Mutations in a helical minibinder modelled against an Actinomycetota NUDIX hydrolase

The starting design was a 66-residue minibinder that laid two helices against a largely hydrophobic surface of its target, a NUDIX hydrolase from Actinomycetota. Every structure and binding outcome described here was predicted by computation, and none was measured.

Target sequence: MDKDRWIVHGERPVYETEWVKVGLADISQPSGERFEHHTVWFPPVAMAIVFNDTADHVLMAWRHRFAPNIWSWEVPGGIIDGDESPEETVVREIEEETGYRPRSIEPLITFEPAVGMLRNPNHLFVVRGVEQVADPTEQNEGTFQWMPFRDVPDLIRAGQVGNSGALIGLLHVLALGGK

Starting binder sequence: SDEEIEELLENLIERLEREEAIAERLLDRYAETGEISDGEINTIINGAAAKIVKEVAQEILEELRS

Here is the predicted structure of the unmutated complex.
């Protein structure tokens, strides 16, 4: 007997766009109490910590995000489109933004930011080395540049890395070498 | 250095705890009043994410210390 299991009787939408879905799940807790609980869905994302060939720089862009109204350093990545794997998404996003193709790519960590409420898989990868396969793009706002890896701790300390996936990925590589 | 990275992880965890606490207070008020704005929905979503990101950061810190 699974007496500790929550039961989901159904879910109704409250707010729904292509970018976010909020609902109310009709649930019974193990004690038998029944109530509605919010659920949230965002599209899954994939991103990468991209090292140059000598592993002393990482690819980052200084970008503004309108919703929190902040400027922050970001890593390459984006929403996983359609039938793409997370790895395919990362390779595509890097190539589109920079003209680079990864020499190697390995999974770093995958996590769900809020397993009790939120469905938004974050897939992080490490890329070690790139080859330029297309002309650099003209992207004056938020253009990716090579950041000395030794400077990354200071960027984090200064609060200049705003995305939680980027923070976790950068700290994972800094702390554990990407293992 | 490992001490520097440990400090960065500790600072991140502390920030995420605060974001989680804000979301919890908003959820409590919503349970009492039945009212919530779009901006407050975003704050609650961020707090739910903060809880899990904090747990991942704690796992990284624990592994670094082992």
């Amino acid at each position: 007997m699974d007496k500790d299991r929550w039961i989901v009787h159904g879910e109704r939408p409250v707010y729904e766009t292509e970018w976010v879905k909020v609902g109310l799940a009709d649930i019974s807790q193990p004690s038998g109490e029944r109530f509605e609980h919010h659920t949230v869905w965002f599209p899954p994302v994939a991103m990468a910590i991209v090292f140059n060939d000598t592993a002393d720089h990482v690819l980052m862009a200084w970008r503004h995000r309108f919703a929190p109204n902040i400027w922050s350093w970001e890593v390459p990545g984006g929403i996983i489109d359609g039938d793409e794997s997370p790895e395919e998404t990362v390779v595509r996003e890097i190539e589109e933004e920079t003209g680079y193709r990864p020499r190697s790519i390995e999974p770093l960590i995958t996590f769900e930011p809020a397993v009790g409420m939120l469905r938004n898989p974050n897939h992080l990868f490490v890329v070690r080395g790139v080859e330029q396969v297309a002309d650099p793009t003209e992207q004056n706002e938020g253009t990716f540049q090579w950041m000395p890896f030794r400077d990354v701790p200071d960027l984090i300390r200064a609060g200049q890395v705003g995305n939680s996936g980027a923070l976790i990925g950068l700290l994972h590589v800094l702390a554990l070498g990407g293992k | 250095s490992d001490e520097e990275i440990e400090e960065l992880l500790e600072n991140l965890i502390e920030r995420l705890e605060r974001e989680e606490a804000i979301a919890e207070r908003l959820l409590d008020r919503y349970a009492e009043t039945g009212e919530i704005s779009d901006g407050e929905i975003n704050t609650i979503i961020n707090g739910a994410a903060a809880k899990i990101v904090k747990e991942v950061a704690q796992e990284i810190l624990e592994e670094l210390r082992s």

On binder helix 1, Glu4 touched target Pro153 and formed a salt bridge with Arg157, while lying near the like-charged Asp154. Binder Ile5 met target Leu174 and Ala175, and binder Leu8 and Leu9 converged on target Leu171. On helix 2, Ala49 and Ile52 rested against the target loop at Pro113, Val53 and Val56 covered target Ile168, and Ile60, Glu63 and Leu64 continued along that target helix towards Ala175 and Leu176. Each trial mutated the binder in its best form so far, called the template.

Trial 1. Leu8Met/Leu12Ile changed two leucines on helix 1. Leu8 had packed against target Pro153, Arg157 and Leu171, whereas Leu12 only grazed Leu167 and Leu171. Predicted affinity fell, and the template was kept. The variant could not be placed reliably on the target. Altered side-chain shape may have spoiled the fit, but the effects of the two mutations could not be separated.

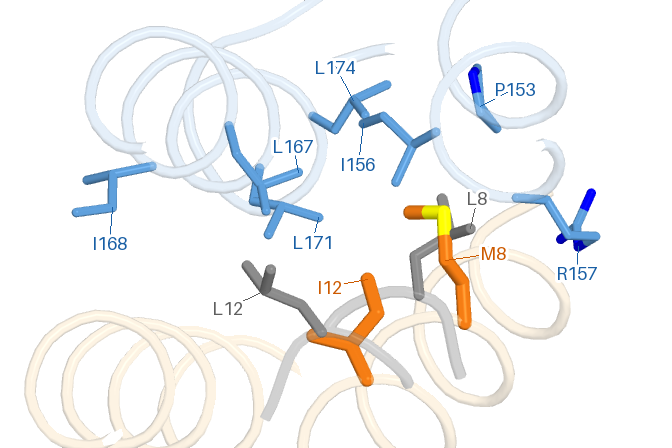
Leu8Met/Leu12Ile, with old side chains in gray, new ones in orange and target residues, including Pro153, Arg157, Leu167 and Leu171, in blue. In every panel, a dashed line is a polar contact in that particular model; the text goes by what most predictions agree on, which may be fewer bonds.

Trial 2. Arg15Ile put a branched hydrocarbon in place of a helix 1 arginine that made marginal contact with target Leu167. The predicted effect was negative. No dependable binding arrangement emerged, and the slight original contact did not explain the loss.

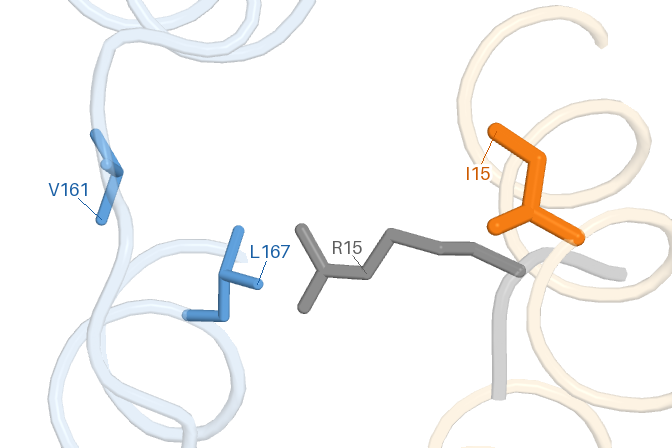
Arg15Ile, shown with target Val161 and Leu167.

Trial 3. Ile60Val shortened a helix 2 side chain that lay against target Ile168, His172 and Leu176. The modelled interaction got weaker, and the binder's position became uncertain. Valine keeps the branching of isoleucine but has one carbon fewer, so it may have been too short to fill the space among these target residues.

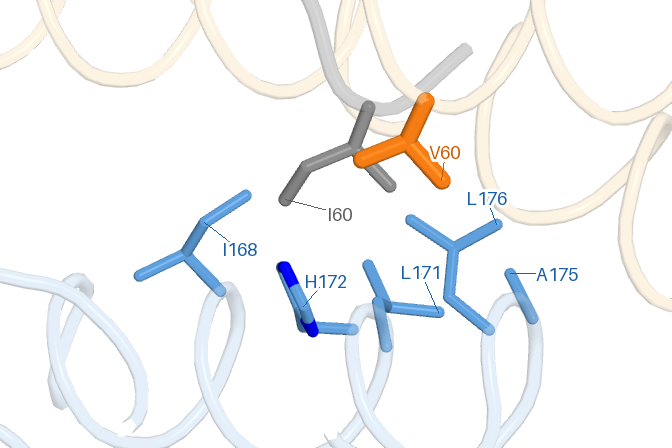
Ile60Val among target residues including Ile168, His172 and Leu176.

Trial 4. Arg15Tyr introduced an aromatic ring where the arginine had brushed target Leu167. Predicted affinity decreased. With no reliable model of the complex, contacts for the ring could not be assigned, although a large, uncharged side chain appeared to be a poor substitute for arginine.

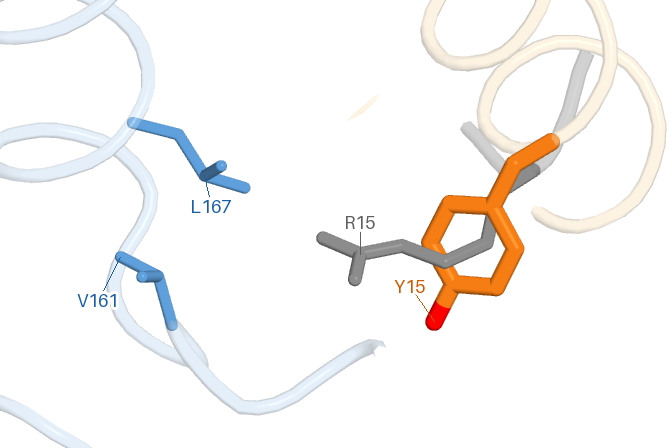
Arg15Tyr beside target Val161 and Leu167.

Trial 5. Arg15Met exchanged the same arginine, at the fringe of target Leu167, for a flexible but neutral side chain. The mutation was expected to reduce affinity, and it gave no well-defined complex. Isoleucine, tyrosine and methionine differ in shape but all remove a positive charge, which suggested that charge or polarity mattered here, perhaps to the binder's own helix.

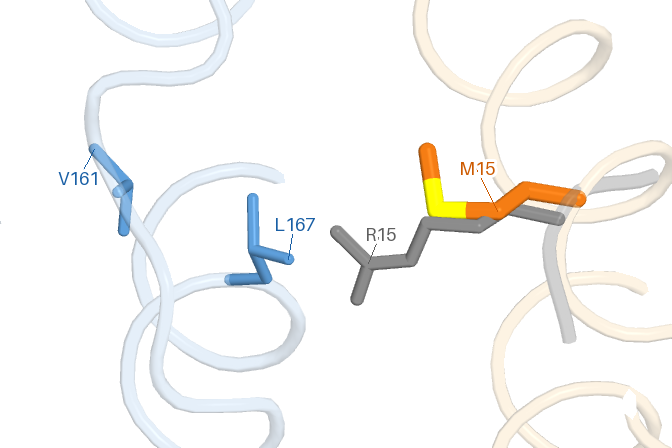
Arg15Met with target Val161 and Leu167.

Trial 6. Leu8Ile/Leu9Ile moved the branch point in two side chains that both touched target Leu171, with Leu8 also reaching Pro153 and Arg157. Predicted affinity fell, and the new contacts could not be established. Isoleucine branches closer to the backbone and favors helices less than leucine does, so either mutation could have disturbed the seating of helix 1.

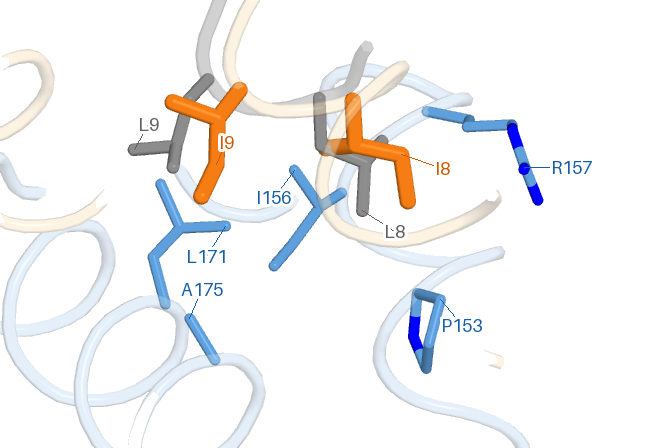
Leu8Ile/Leu9Ile with target residues including Pro153, Arg157 and Leu171.

Trial 7. Glu4Gln/Arg15Met neutralized two charges on helix 1. Glu4 had touched target Pro153 and paired with Arg157 close to Asp154, while Arg15 had skimmed target Leu167. The predicted effect was negative, leaving the starting design as the template. The variant had no trustworthy placement. Because Arg15Met had been unfavorable alone, the result said little about Glu4Gln.

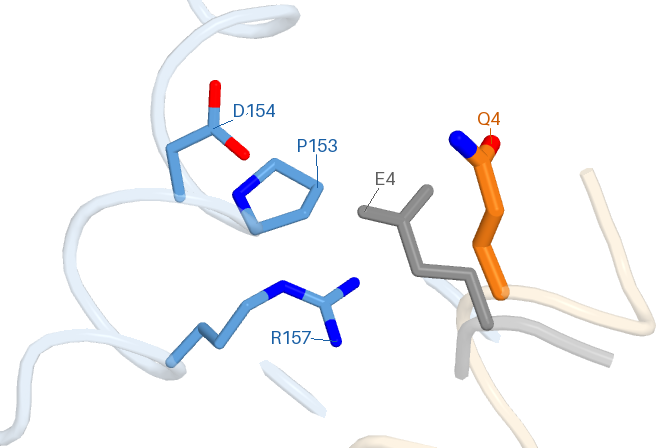
Glu4Gln with target Pro153, Asp154 and Arg157.

Trial 8. Leu12Gln/Leu64Phe altered one leucine on each helix. Leu12 had lightly touched target Leu167 and Leu171, and Leu64 had rested on target Ala175. Predicted affinity rose, and this variant became the template. Gln12 now packed against target Ile156, and Phe64 stayed on Ala175. Elsewhere, binder Glu4 lost both its salt bridge to Arg157 and its proximity to Asp154, and binder Val53 left target Ser164. Glutamine may have suited a partly exposed edge, and the ring may have covered the small alanine more fully, but neither mutation was tested alone.

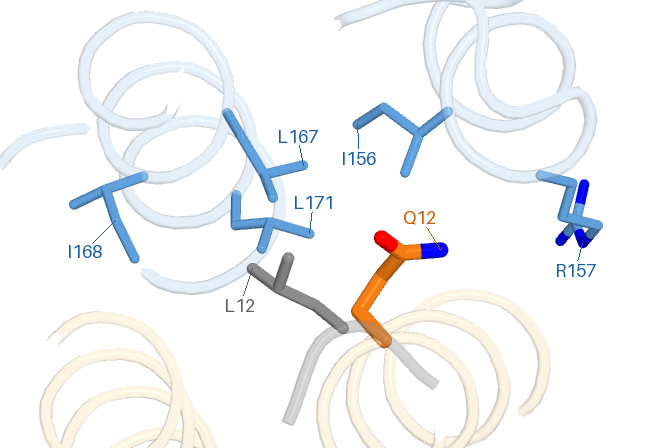
Leu12Gln with target residues including Ile156, Leu167 and Leu171.

Trial 9. Ala48Gly/Glu63Pro changed helix 2, where Ala48 had only just reached target Pro113 and Glu63 had leaned on target Leu176. Predicted affinity fell sharply, and no credible binding orientation remained. Glycine loosens the backbone, and proline lacks the amide hydrogen needed for helical hydrogen bonding, so either or both probably destabilized the helix.

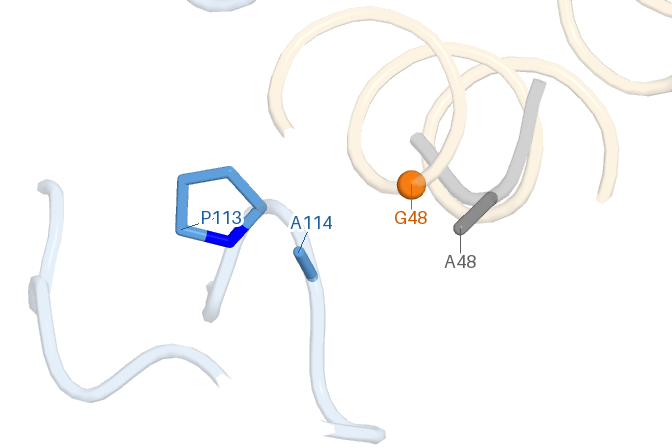
Ala48Gly next to target Pro113 and Ala114.

Trial 10. Ile60Tyr enlarged a residue that, in this template, contacted target His172 and Leu176. The modelled interaction got weaker, and the mutation was dropped. Tyr60 nevertheless kept those contacts, added target Ile168 and Leu171, and formed a hydrogen bond to His172, while binder Val53 gained target Ser164 and Leu167. These gains did not account for the outcome. Fitting in a bulky ring with a polar tip may have carried a greater cost.

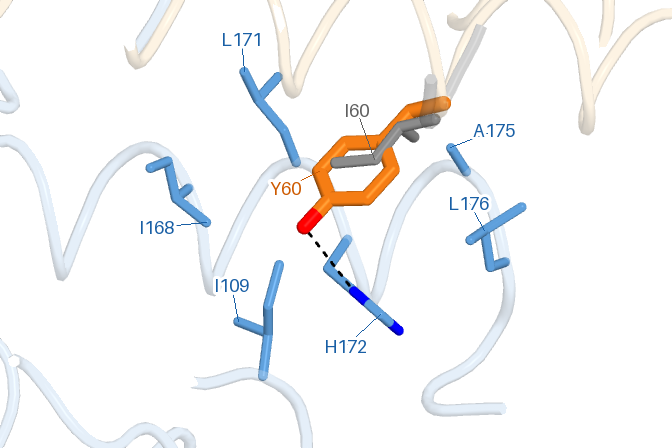
Ile60Tyr among target residues including Ile168, Leu171, His172 and Leu176.

Trial 11. Ile60Asn placed a short amide where isoleucine had met target His172 and Leu176. Predicted affinity decreased greatly, and the binder could no longer be positioned with confidence. Asparagine probably supplied too little nonpolar surface, and its amide would be costly to bury without hydrogen-bond partners.

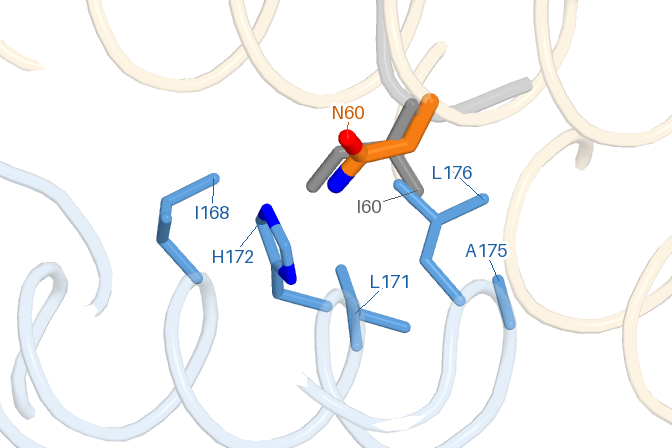
Ile60Asn laid onto the earlier design's pose, with target residues including Ile168, His172 and Leu176.

Trial 12. Ala49Glu gave a longer, acidic side chain to a helix 2 position that sat against target Pro113. Predicted affinity increased, and the mutation was carried forward. Glu49 retained the proline contact and formed a hydrogen bond to target Ser164, while binder Ile60 regained target Ile168. The likely advantage was that glutamate could keep its carbon chain against the proline while extending its carboxylate to a polar partner.

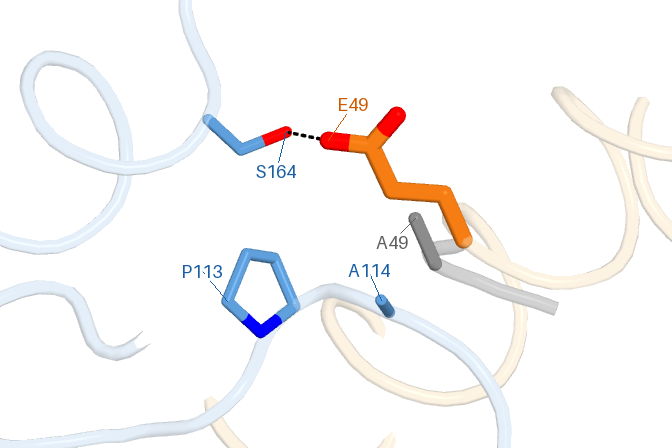
Ala49Glu with target Pro113, Ala114 and Ser164.

Trial 13. Ile60Ser substituted a small hydroxyl-bearing residue for the isoleucine, which now touched target Ile168, His172 and Leu176. The predicted effect was strongly negative, with no reliable bound structure. As with asparagine, a short polar side chain presumably left this mostly nonpolar patch poorly covered.

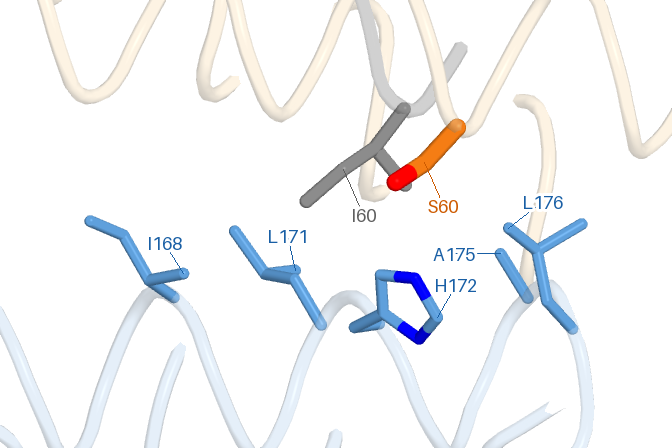
Ile60Ser with target residues including Ile168, His172 and Leu176.

Trial 14. Asp2Arg/Glu24Gln replaced two acidic residues on helix 1, neither of which had a persistent contact with the target. The pair was expected to enhance affinity and joined the template. Arg2 and Gln24 made no consistent target contact either, so direct interactions offered no explanation. Reducing the binder's excess negative charge may have helped, although the contribution of each mutation was unknown.

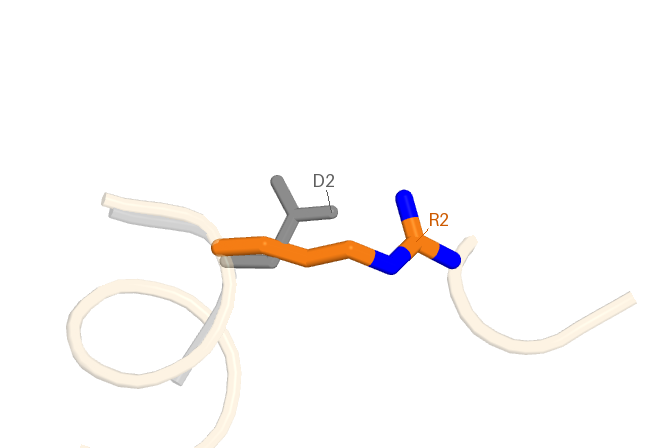
Asp2Arg, with no target residue near enough to be drawn.

Trial 15. Ala57Leu extended a small helix 2 side chain that had scarcely reached target Ile168. The modelled interaction got stronger, and the variant became the template. Leu57 packed against target Ile168 and Leu171, while binder Val56 lost a contact with target Phe111 and binder Ile60 lost its contact with Ile168. The leucine probably filled hydrophobic space that alanine had left open, outweighing those losses.

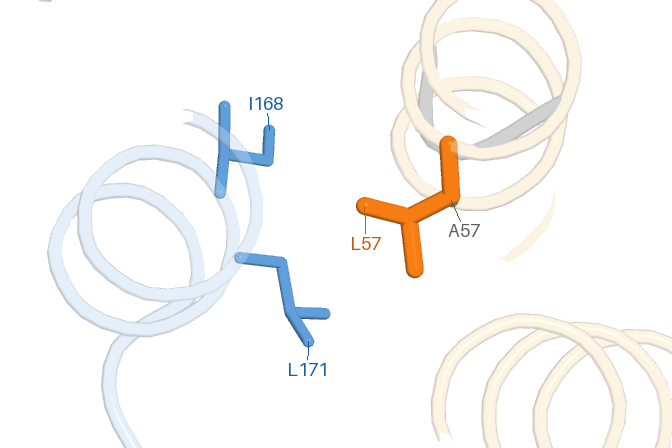
Ala57Leu beside target Ile168 and Leu171.

Trial 16. Ile60Gly removed the side chain that lay on target His172 and Leu176. Predicted affinity fell steeply, and the template was retained. No convincing complex was obtained. Lost packing and a more flexible helix were both plausible causes, and the nearby binder Leu57 apparently could not compensate.

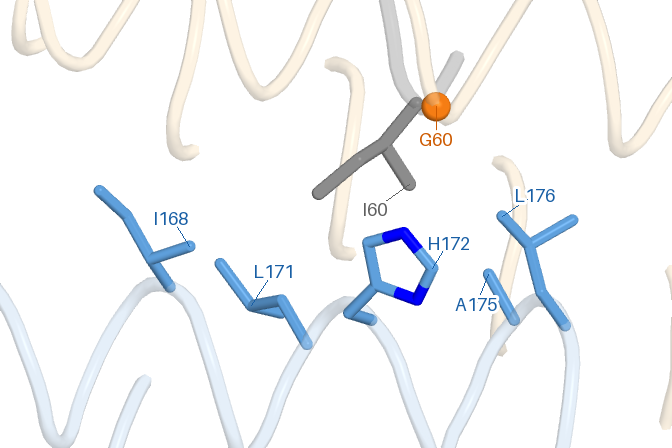
Ile60Gly with target residues including Ile168, His172 and Leu176.

The best design overall came from trial 15 and carried Asp2Arg/Leu12Gln/Glu24Gln/Ala49Glu/Ala57Leu/Leu64Phe. Its predicted affinity was far higher than that of the starting design, and its interface was modelled with confidence.

Final binder sequence: SREEIEELLENQIERLEREEAIAQRLLDRYAETGEISDGEINTIINGAEAKIVKEVLQEILEEFRS

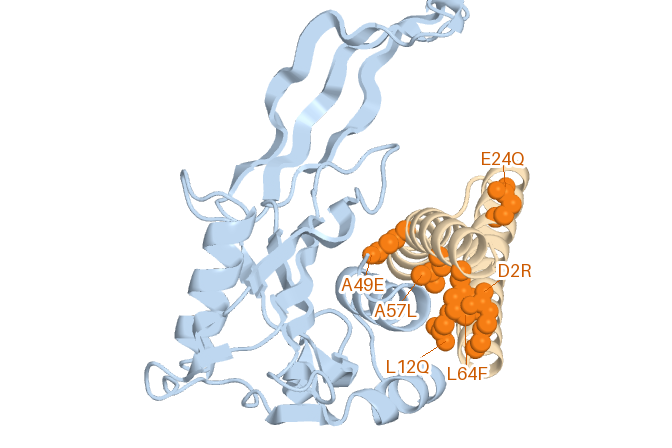
The whole final complex, with the target in pale blue, the binder in pale orange and side chains that differ from the start as orange spheres.

Taken together, the predictions favored aliphatic side chains along the target helix from Ile168 to Leu176. Binder Ile5, Leu8 and Leu9 supplied these from helix 1, and Val53, Val56, Leu57 and Ile60 from helix 2. Leucine was preferred to alanine at position 57, and isoleucine to every alternative tried at position 60. Around this core, binder Ile52 covered target Pro113, binder Glu63 lay on target Leu176, and position 49 benefited from a glutamate able to hydrogen-bond to target Ser164. Gln12 against target Ile156 and Phe64 against target Ala175 were favored as a pair, as were Arg2 and Gln24 outside the contact surface.

The predictions argued against hydrophobic replacements for binder Arg15, the paired leucine substitutions involving position 8, and valine or tyrosine at position 60. They weighed most heavily against a small polar residue or glycine at position 60, and against introducing glycine and proline together into helix 2.